Student: The target is a DUF971 domain-containing protein from Burkholderiales: MIEELLIDQQREVLTLRLEDGRRIDLPDAMLRASCKCAFCESGRRKGEPPLVAEGTHIVGWESMGAAIHLKFSDGHARGIYPYPYLLTLAEAQATELPTAP

The starting nanobody, numbered sequentially like the target, is: EVQLVESGGGLVQAGESLRLSCAASGSLSNALEAGWYRQPPGKQREGVAAILPGNITLYAESVKGRFAISKANAKNTVYLQMNSLRPEDTAVYYCKVLIGTTSYWGQGTQVTVSS

This is the structural model for those sequences.
Amino acid sequence: MIEELLIDQQREVLTLRLEDGRRIDLPDAMLRASCKCAFCESGRRKGEPPLVAEGTHIVGWESMGAAIHLKFSDGHARGIYPYPYLLTLAEAQATELPTAP
Amino acid sequence: EVQLVESGGGLVQAGESLRLSCAASGSLSNALEAGWYRQPPGKQREGVAAILPGNITLYAESVKGRFAISKANAKNTVYLQMNSLRPEDTAVYYCKVLIGTTSYWGQGTQVTVSS
Repeated sequence: MIEELLIDQQREVLTLRLEDGRRIDLPDAMLRASCKCAFCESGRRKGEPPLVAEGTHIVGWESMGAAIHLKFSDGHARGIYPYPYLLTLAEAQATELPTAP
Repeated sequence: EVQLVESGGGLVQAGESLRLSCAASGSLSNALEAGWYRQPPGKQREGVAAILPGNITLYAESVKGRFAISKANAKNTVYLQMNSLRPEDTAVYYCKVLIGTTSYWGQGTQVTVSS
């Protein structure tokens, strides 16, 4: 489970600290590309996924109960990320990278 | 319906500490967010720290390790302990509490850190 979220504007990542001690960095650009709001999902259905500019980063947040609302530097502020979805993204990324003991 | 009153701000020197308090007129036991935001001079308001459901804490990296958020439900109060203050921490600090679908904000307390 998630114990802590860290918005790291300098490294442009969202860091999750899990209760088992793991620390997983989710790049802000990857989070922006993974937005599931109605606009982004409509674009994907049309073959036009979100275009993520270099340097896209989180500029704000707000809790939405069991989710976090993320605001990005490109002006996109519709992204709501349930905590289970953040964990899904973290697990998918960990599977793609070597796991340190 | 819920009123929030911040206190504990002031003028301090770099490296010193302050503790902000946010007293709520109602219960914080069911808050979906209890946290602190700040507005530096000439900048947009930015998030600082929050306690989220499941006791998840959220921090801006710029304050991690220097600031600590806590909540005392028995006192209906949210605290922000600010250590190792820097001039760039100068801002009006606002308490925010989300209950249900309604966000409540305090009036803000000024923190000024001189070099």

How does it sit?

Tutor: Its CDR2 region runs alongside a target strand, pairing backbones with Glu3, Leu5 and Ile7. Nanobody Lys64 and Lys96 form salt bridges with target Glu4 and Glu62. These structures, and every effect on binding, are computed by a structure prediction model rather than measured.

Student: Nanobody Leu52, in CDR2, rests against target Tyr83. What does phenylalanine in place of Leu52 do?

Tutor: Computed binding goes down, and no reliable pose emerges. The larger ring may not fit these surroundings.

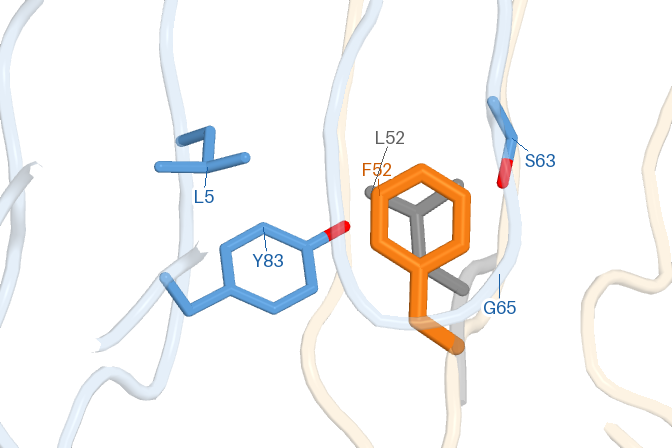
Phenylalanine in place of Leu52 near target Leu5 and Tyr83, with the old side chain gray, the new one orange and target residues blue. Dashes in these pictures mark polar contacts in a single prediction; a bond that most other predictions lack is treated as absent in the text.

Student: And arginine in place of Leu58, which nestles among target Leu5, Trp61 and Ile68?

Tutor: That is a far poorer predicted binder, with no trustworthy pose. Burying a charge in that hydrophobic patch is probably costly.

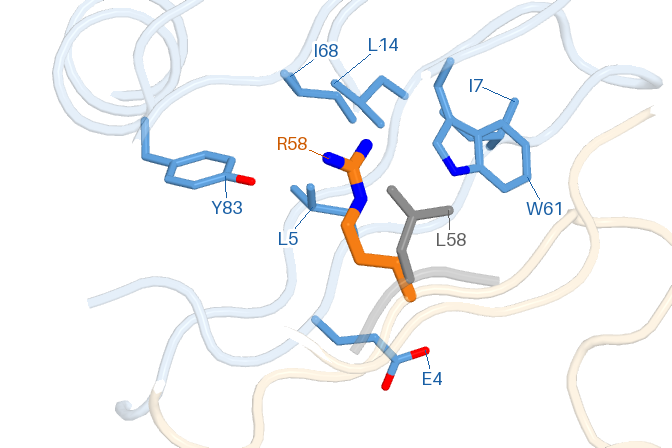
Arginine in place of Leu58, overlaid on the earlier pose near target Leu5, Trp61 and Ile68.

Student: Next is valine in place of Thr57, whose backbone bonds to target Glu3 and Leu5, with alanine in place of Ser103, a CDR3 residue without steady contact.

Tutor: Computed binding hardly moves. Val57 keeps those bonds, which need no particular side chain, and touches target Glu4. Ala103 makes no lasting contact.

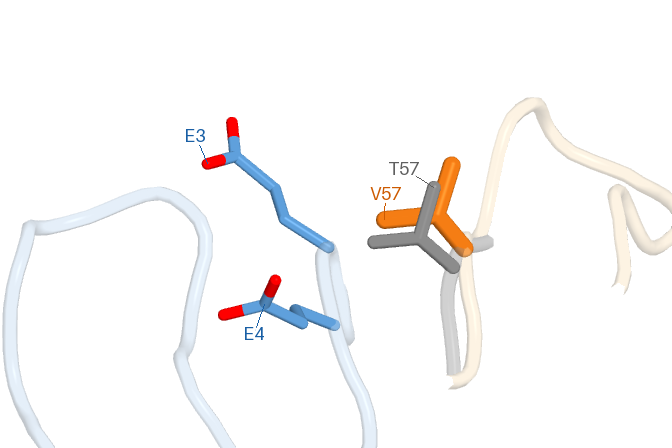
Valine in place of Thr57 beside target Glu3 and Glu4.

Student: What about leucine in place of Thr57, isoleucine in place of Leu28 and asparagine in place of Leu32? In CDR1, Leu28 has no steady contact and Leu32 grazes target Gly65.

Tutor: Predicted binding is about level. Leu57 preserves the strand pairing, Ile28 stays uninvolved, and Asn32 makes a backbone hydrogen bond to target Ser63 without evident net benefit.

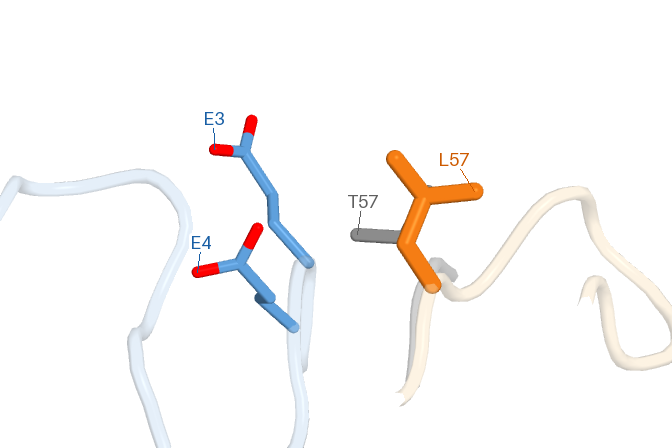
Leucine in place of Thr57 beside target Glu3 and Glu4.

Student: Now take alanine in place of Leu32, aspartate in place of Leu58 in the hydrophobic patch, and lysine in place of Glu33, which touches target Ser63.

Tutor: Computed binding drops steeply and the pose becomes uncertain. A charge at 58 is again suspect, though any of the three could contribute.

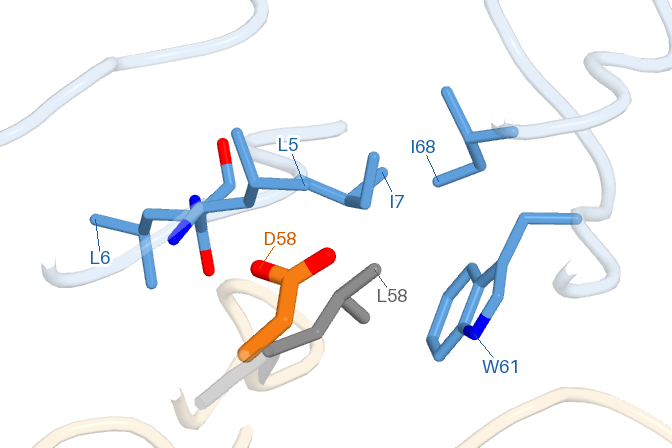
Aspartate in place of Leu58, overlaid on the earlier pose near target Leu5, Trp61 and Ile68.

Student: How about isoleucine in place of Leu58, with arginine in place of Tyr59? That tyrosine lies against target Glu4 and pairs its backbone with Leu5 and Ile7.

Tutor: Predicted binding is much the same. Ile58 keeps leucine's hydrophobic partners. Arg59 retains the pairing and bridges to target Glu4, but nanobody Lys64 loses that salt bridge and sits near target Arg23, a like charge. Gains and losses may cancel.

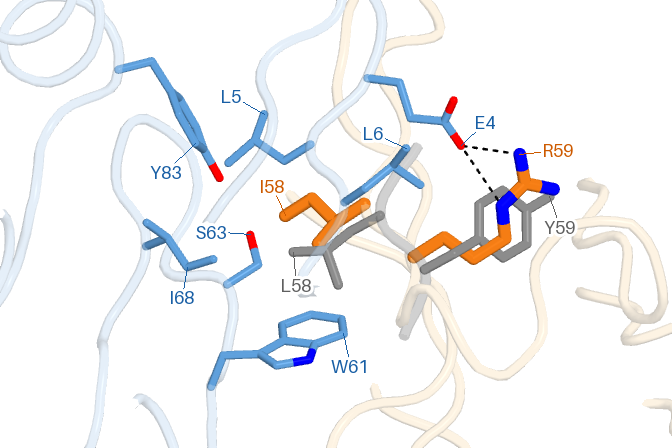
Isoleucine in place of Leu58 and arginine in place of Tyr59 near target Glu4, Leu5 and Trp61.

Student: Suppose we combine phenylalanine in place of Leu52, glycine in place of Pro53 and asparagine in place of Leu98. Pro53 touches target Gly65, which CDR3's Leu98 only brushes.

Tutor: This variant is a poorer predicted binder, lacking a dependable pose. Glycine might loosen the loop, but the mutations cannot be judged separately.

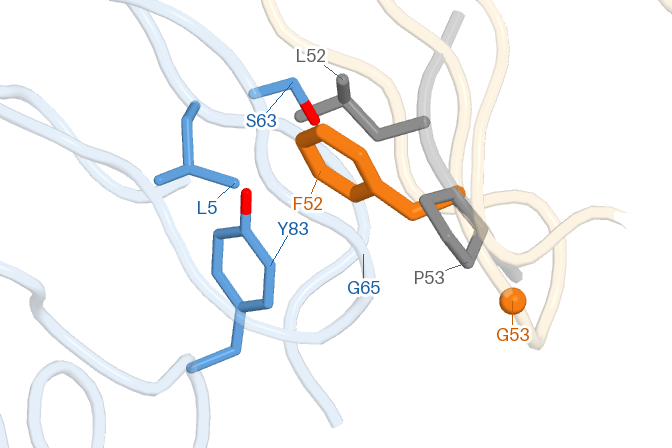
Phenylalanine in place of Leu52 and glycine in place of Pro53 near target Gly65 and Tyr83.

Student: Gly54, in CDR2, has no steady contact. What happens with tyrosine in place of Gly54?

Tutor: Computed binding goes up, making this the best design so far. Tyr54 meets target Tyr83, and nanobody Ile56 gains contact with target Leu5. The ring probably covers surface that glycine leaves bare.

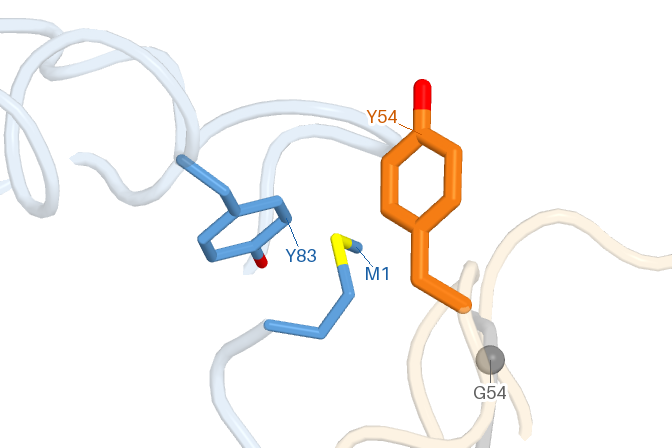
Tyrosine in place of Gly54 near target Met1 and Tyr83.

Student: On that design, what about phenylalanine in place of Leu52 and threonine in place of Pro53, which touch target Tyr83 and Gly65 respectively?

Tutor: It is a better predicted binder, and both mutations carry forward. Phe52 reaches target Leu5, Trp61, Ser63 and Ile68, while Thr53 hydrogen-bonds to Gly65's backbone. Nanobody Leu98 meets target Glu62, though Glu33 stops packing against Ser63 and nears Glu62's like charge. Given its earlier results, phenylalanine seems to depend on its neighbors at 53 and 54.

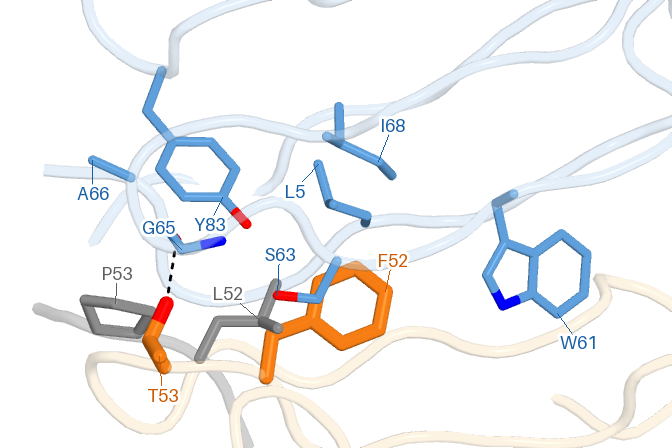
Phenylalanine in place of Leu52 and threonine in place of Pro53 near target Trp61, Gly65 and Ile68.

Student: Then comes valine in place of Ile56, which touches target Ile2, Leu5 and Tyr83, with proline in place of strand-pairing Thr57.

Tutor: Computed binding falls sharply, leaving no credible pose. Proline lacks the backbone NH used in strand pairing, a likely cause, although the shorter valine may also lose packing.

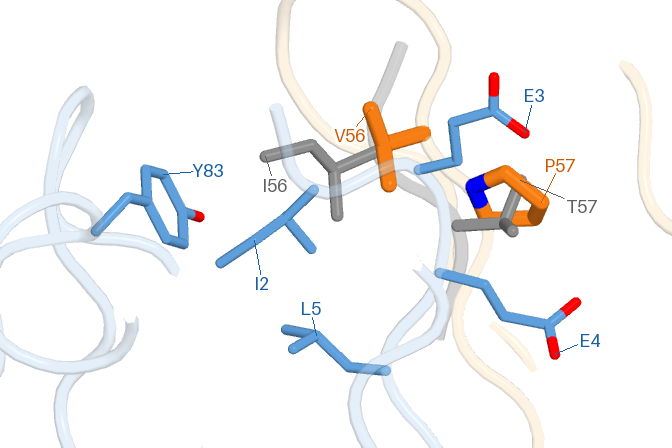
Valine in place of Ile56 and proline in place of Thr57, overlaid on the earlier pose near target Ile2, Glu3 and Leu5.

Student: And valine in place of Thr53, which bonds to target Gly65, plus glutamate in place of Tyr54, now against target Ala66 and Tyr83?

Tutor: Predicted binding holds roughly steady. Neither new residue keeps a stable contact, and Phe52 loses target Leu5. Glu33's close approach to target Glu62 also disappears, but the contacts don't clearly explain the result.

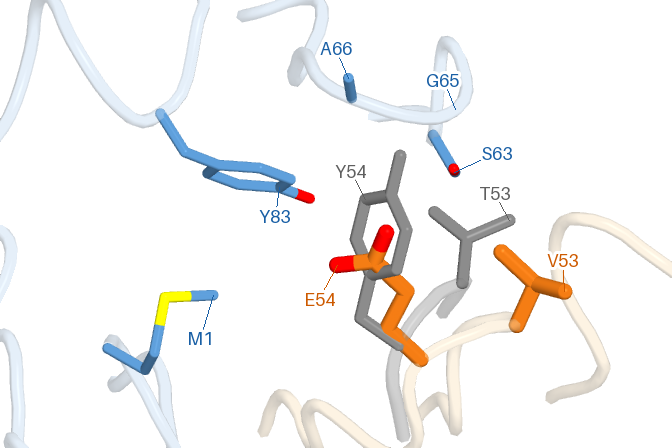
Valine in place of Thr53 and glutamate in place of Tyr54 near target Gly65, Ala66 and Tyr83.

Student: In the best design so far, Leu32 has a backbone hydrogen bond to target Ser63. What does asparagine in place of Leu32 do alone?

Tutor: It gives a poorer predicted binder. Asn32 keeps the bond and touches target Gly65, so the contacts offer no explanation.

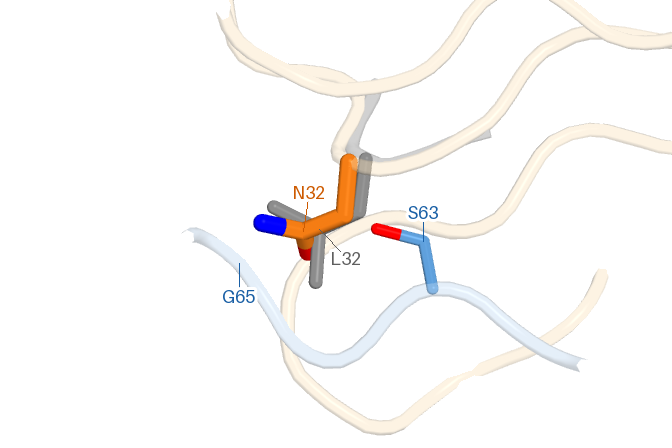
Asparagine in place of Leu32 near target Ser63 and Gly65.

Student: And glutamate in place of Tyr54 alone, at the contact with target Ala66 and Tyr83?

Tutor: Computed binding declines. Glu54 finds no steady partner, while Phe52 and Thr53 lose packing against target Leu5 and Gly65. Tyrosine probably helps seat the loop, though the earlier variant with Val53 somehow compensates for its absence.

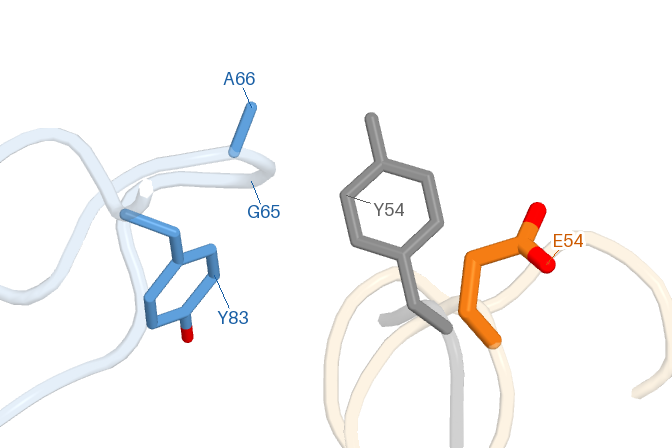
Glutamate in place of Tyr54 near target Gly65, Ala66 and Tyr83.

Student: Glu33 hydrogen-bonds to the backbone of target Ser63, close to Glu62. What about tyrosine in place of Glu33?

Tutor: The variant is a much poorer predicted binder, with no settled pose. It removes a like charge, but the ring may be too bulky there.

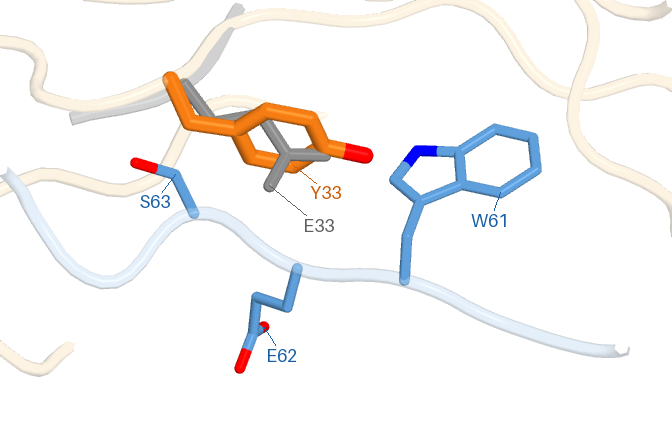
Tyrosine in place of Glu33, overlaid on the earlier pose near target Trp61, Glu62 and Ser63.

Student: How does arginine in place of Tyr59 fare by itself, where tyrosine still lies against target Glu4?

Tutor: Computed binding goes down a long way, and the pose is unreliable. Arginine is tolerated alongside Ile58 in the starting design, so its effect apparently depends on context.

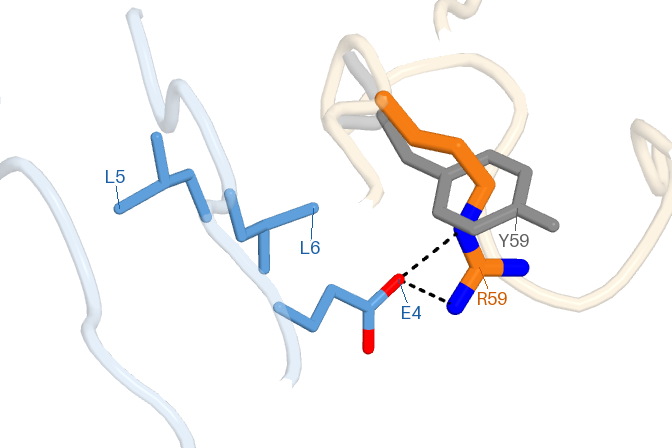
Arginine in place of Tyr59 near target Glu4, Leu5 and Leu6.

Student: Consider asparagine in place of Leu32, glutamine in place of Glu33 and leucine in place of Thr57. The first two positions bond to target Ser63, the third to Glu3 and Leu5.

Tutor: Computed binding rises, and all three are kept. Those hydrogen bonds persist, nanobody Tyr37 and Ala50 gain contact with target Trp61, and Phe52 meets Glu62. Neutral glutamine plausibly relieves repulsion from Glu62, but no variant tests it alone.

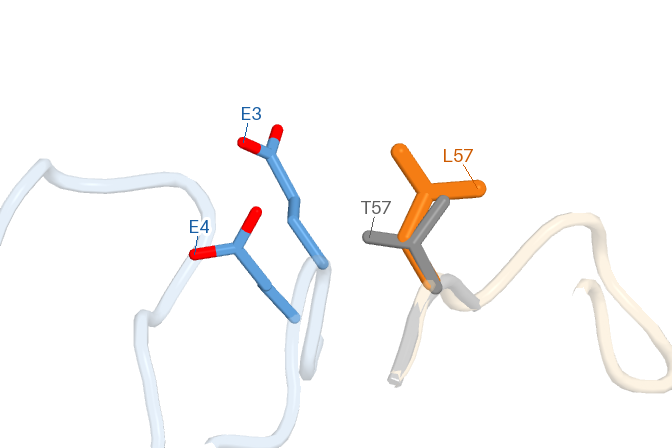
Leucine in place of Thr57 beside target Glu3 and Glu4.

Student: Which design is best overall?

Tutor: That last one, a far better predicted binder than the start, with a confidently modelled interface. It carries Asn32, Gln33, Phe52, Thr53, Tyr54 and Leu57: EVQLVESGGGLVQAGESLRLSCAASGSLSNANQAGWYRQPPGKQREGVAAIFTYNILLYAESVKGRFAISKANAKNTVYLQMNSLRPEDTAVYYCKVLIGTTSYWGQGTQVTVSS

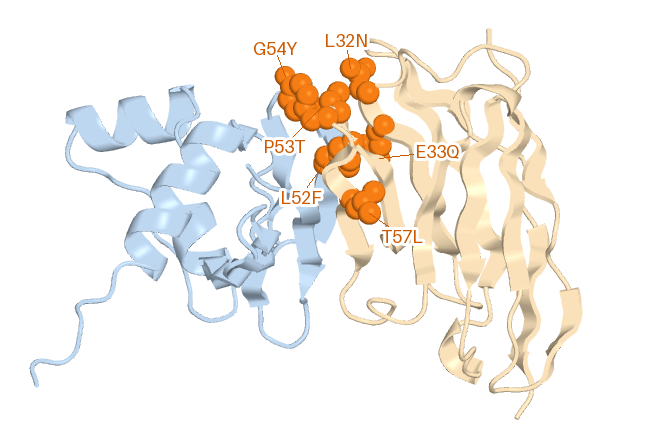
The final complex, with the target pale blue, the nanobody pale orange and side chains that differ from the start as orange spheres.

Student: So what does this target want from a binder?

Tutor: The predictions favor backbone pairing from nanobody positions 57, 59 and 61 to target Glu3, Leu5 and Ile7. Position 57 accepts threonine, valine or leucine, while tyrosine is the safer choice at 59. Around target Leu5, Trp61 and Tyr83, they favor hydrophobic packing: Ile56, leucine or isoleucine at 58, and Phe52 in the company of Thr53 and Tyr54. Near target Ser63, neutral hydrogen-bonding Gln33 works in combination with Asn32 and Leu57, and Lys64 and Lys96 complement the target's glutamates. The predictions argue against charge at 58, a bulky ring at 33 and probably proline in the pairing strand.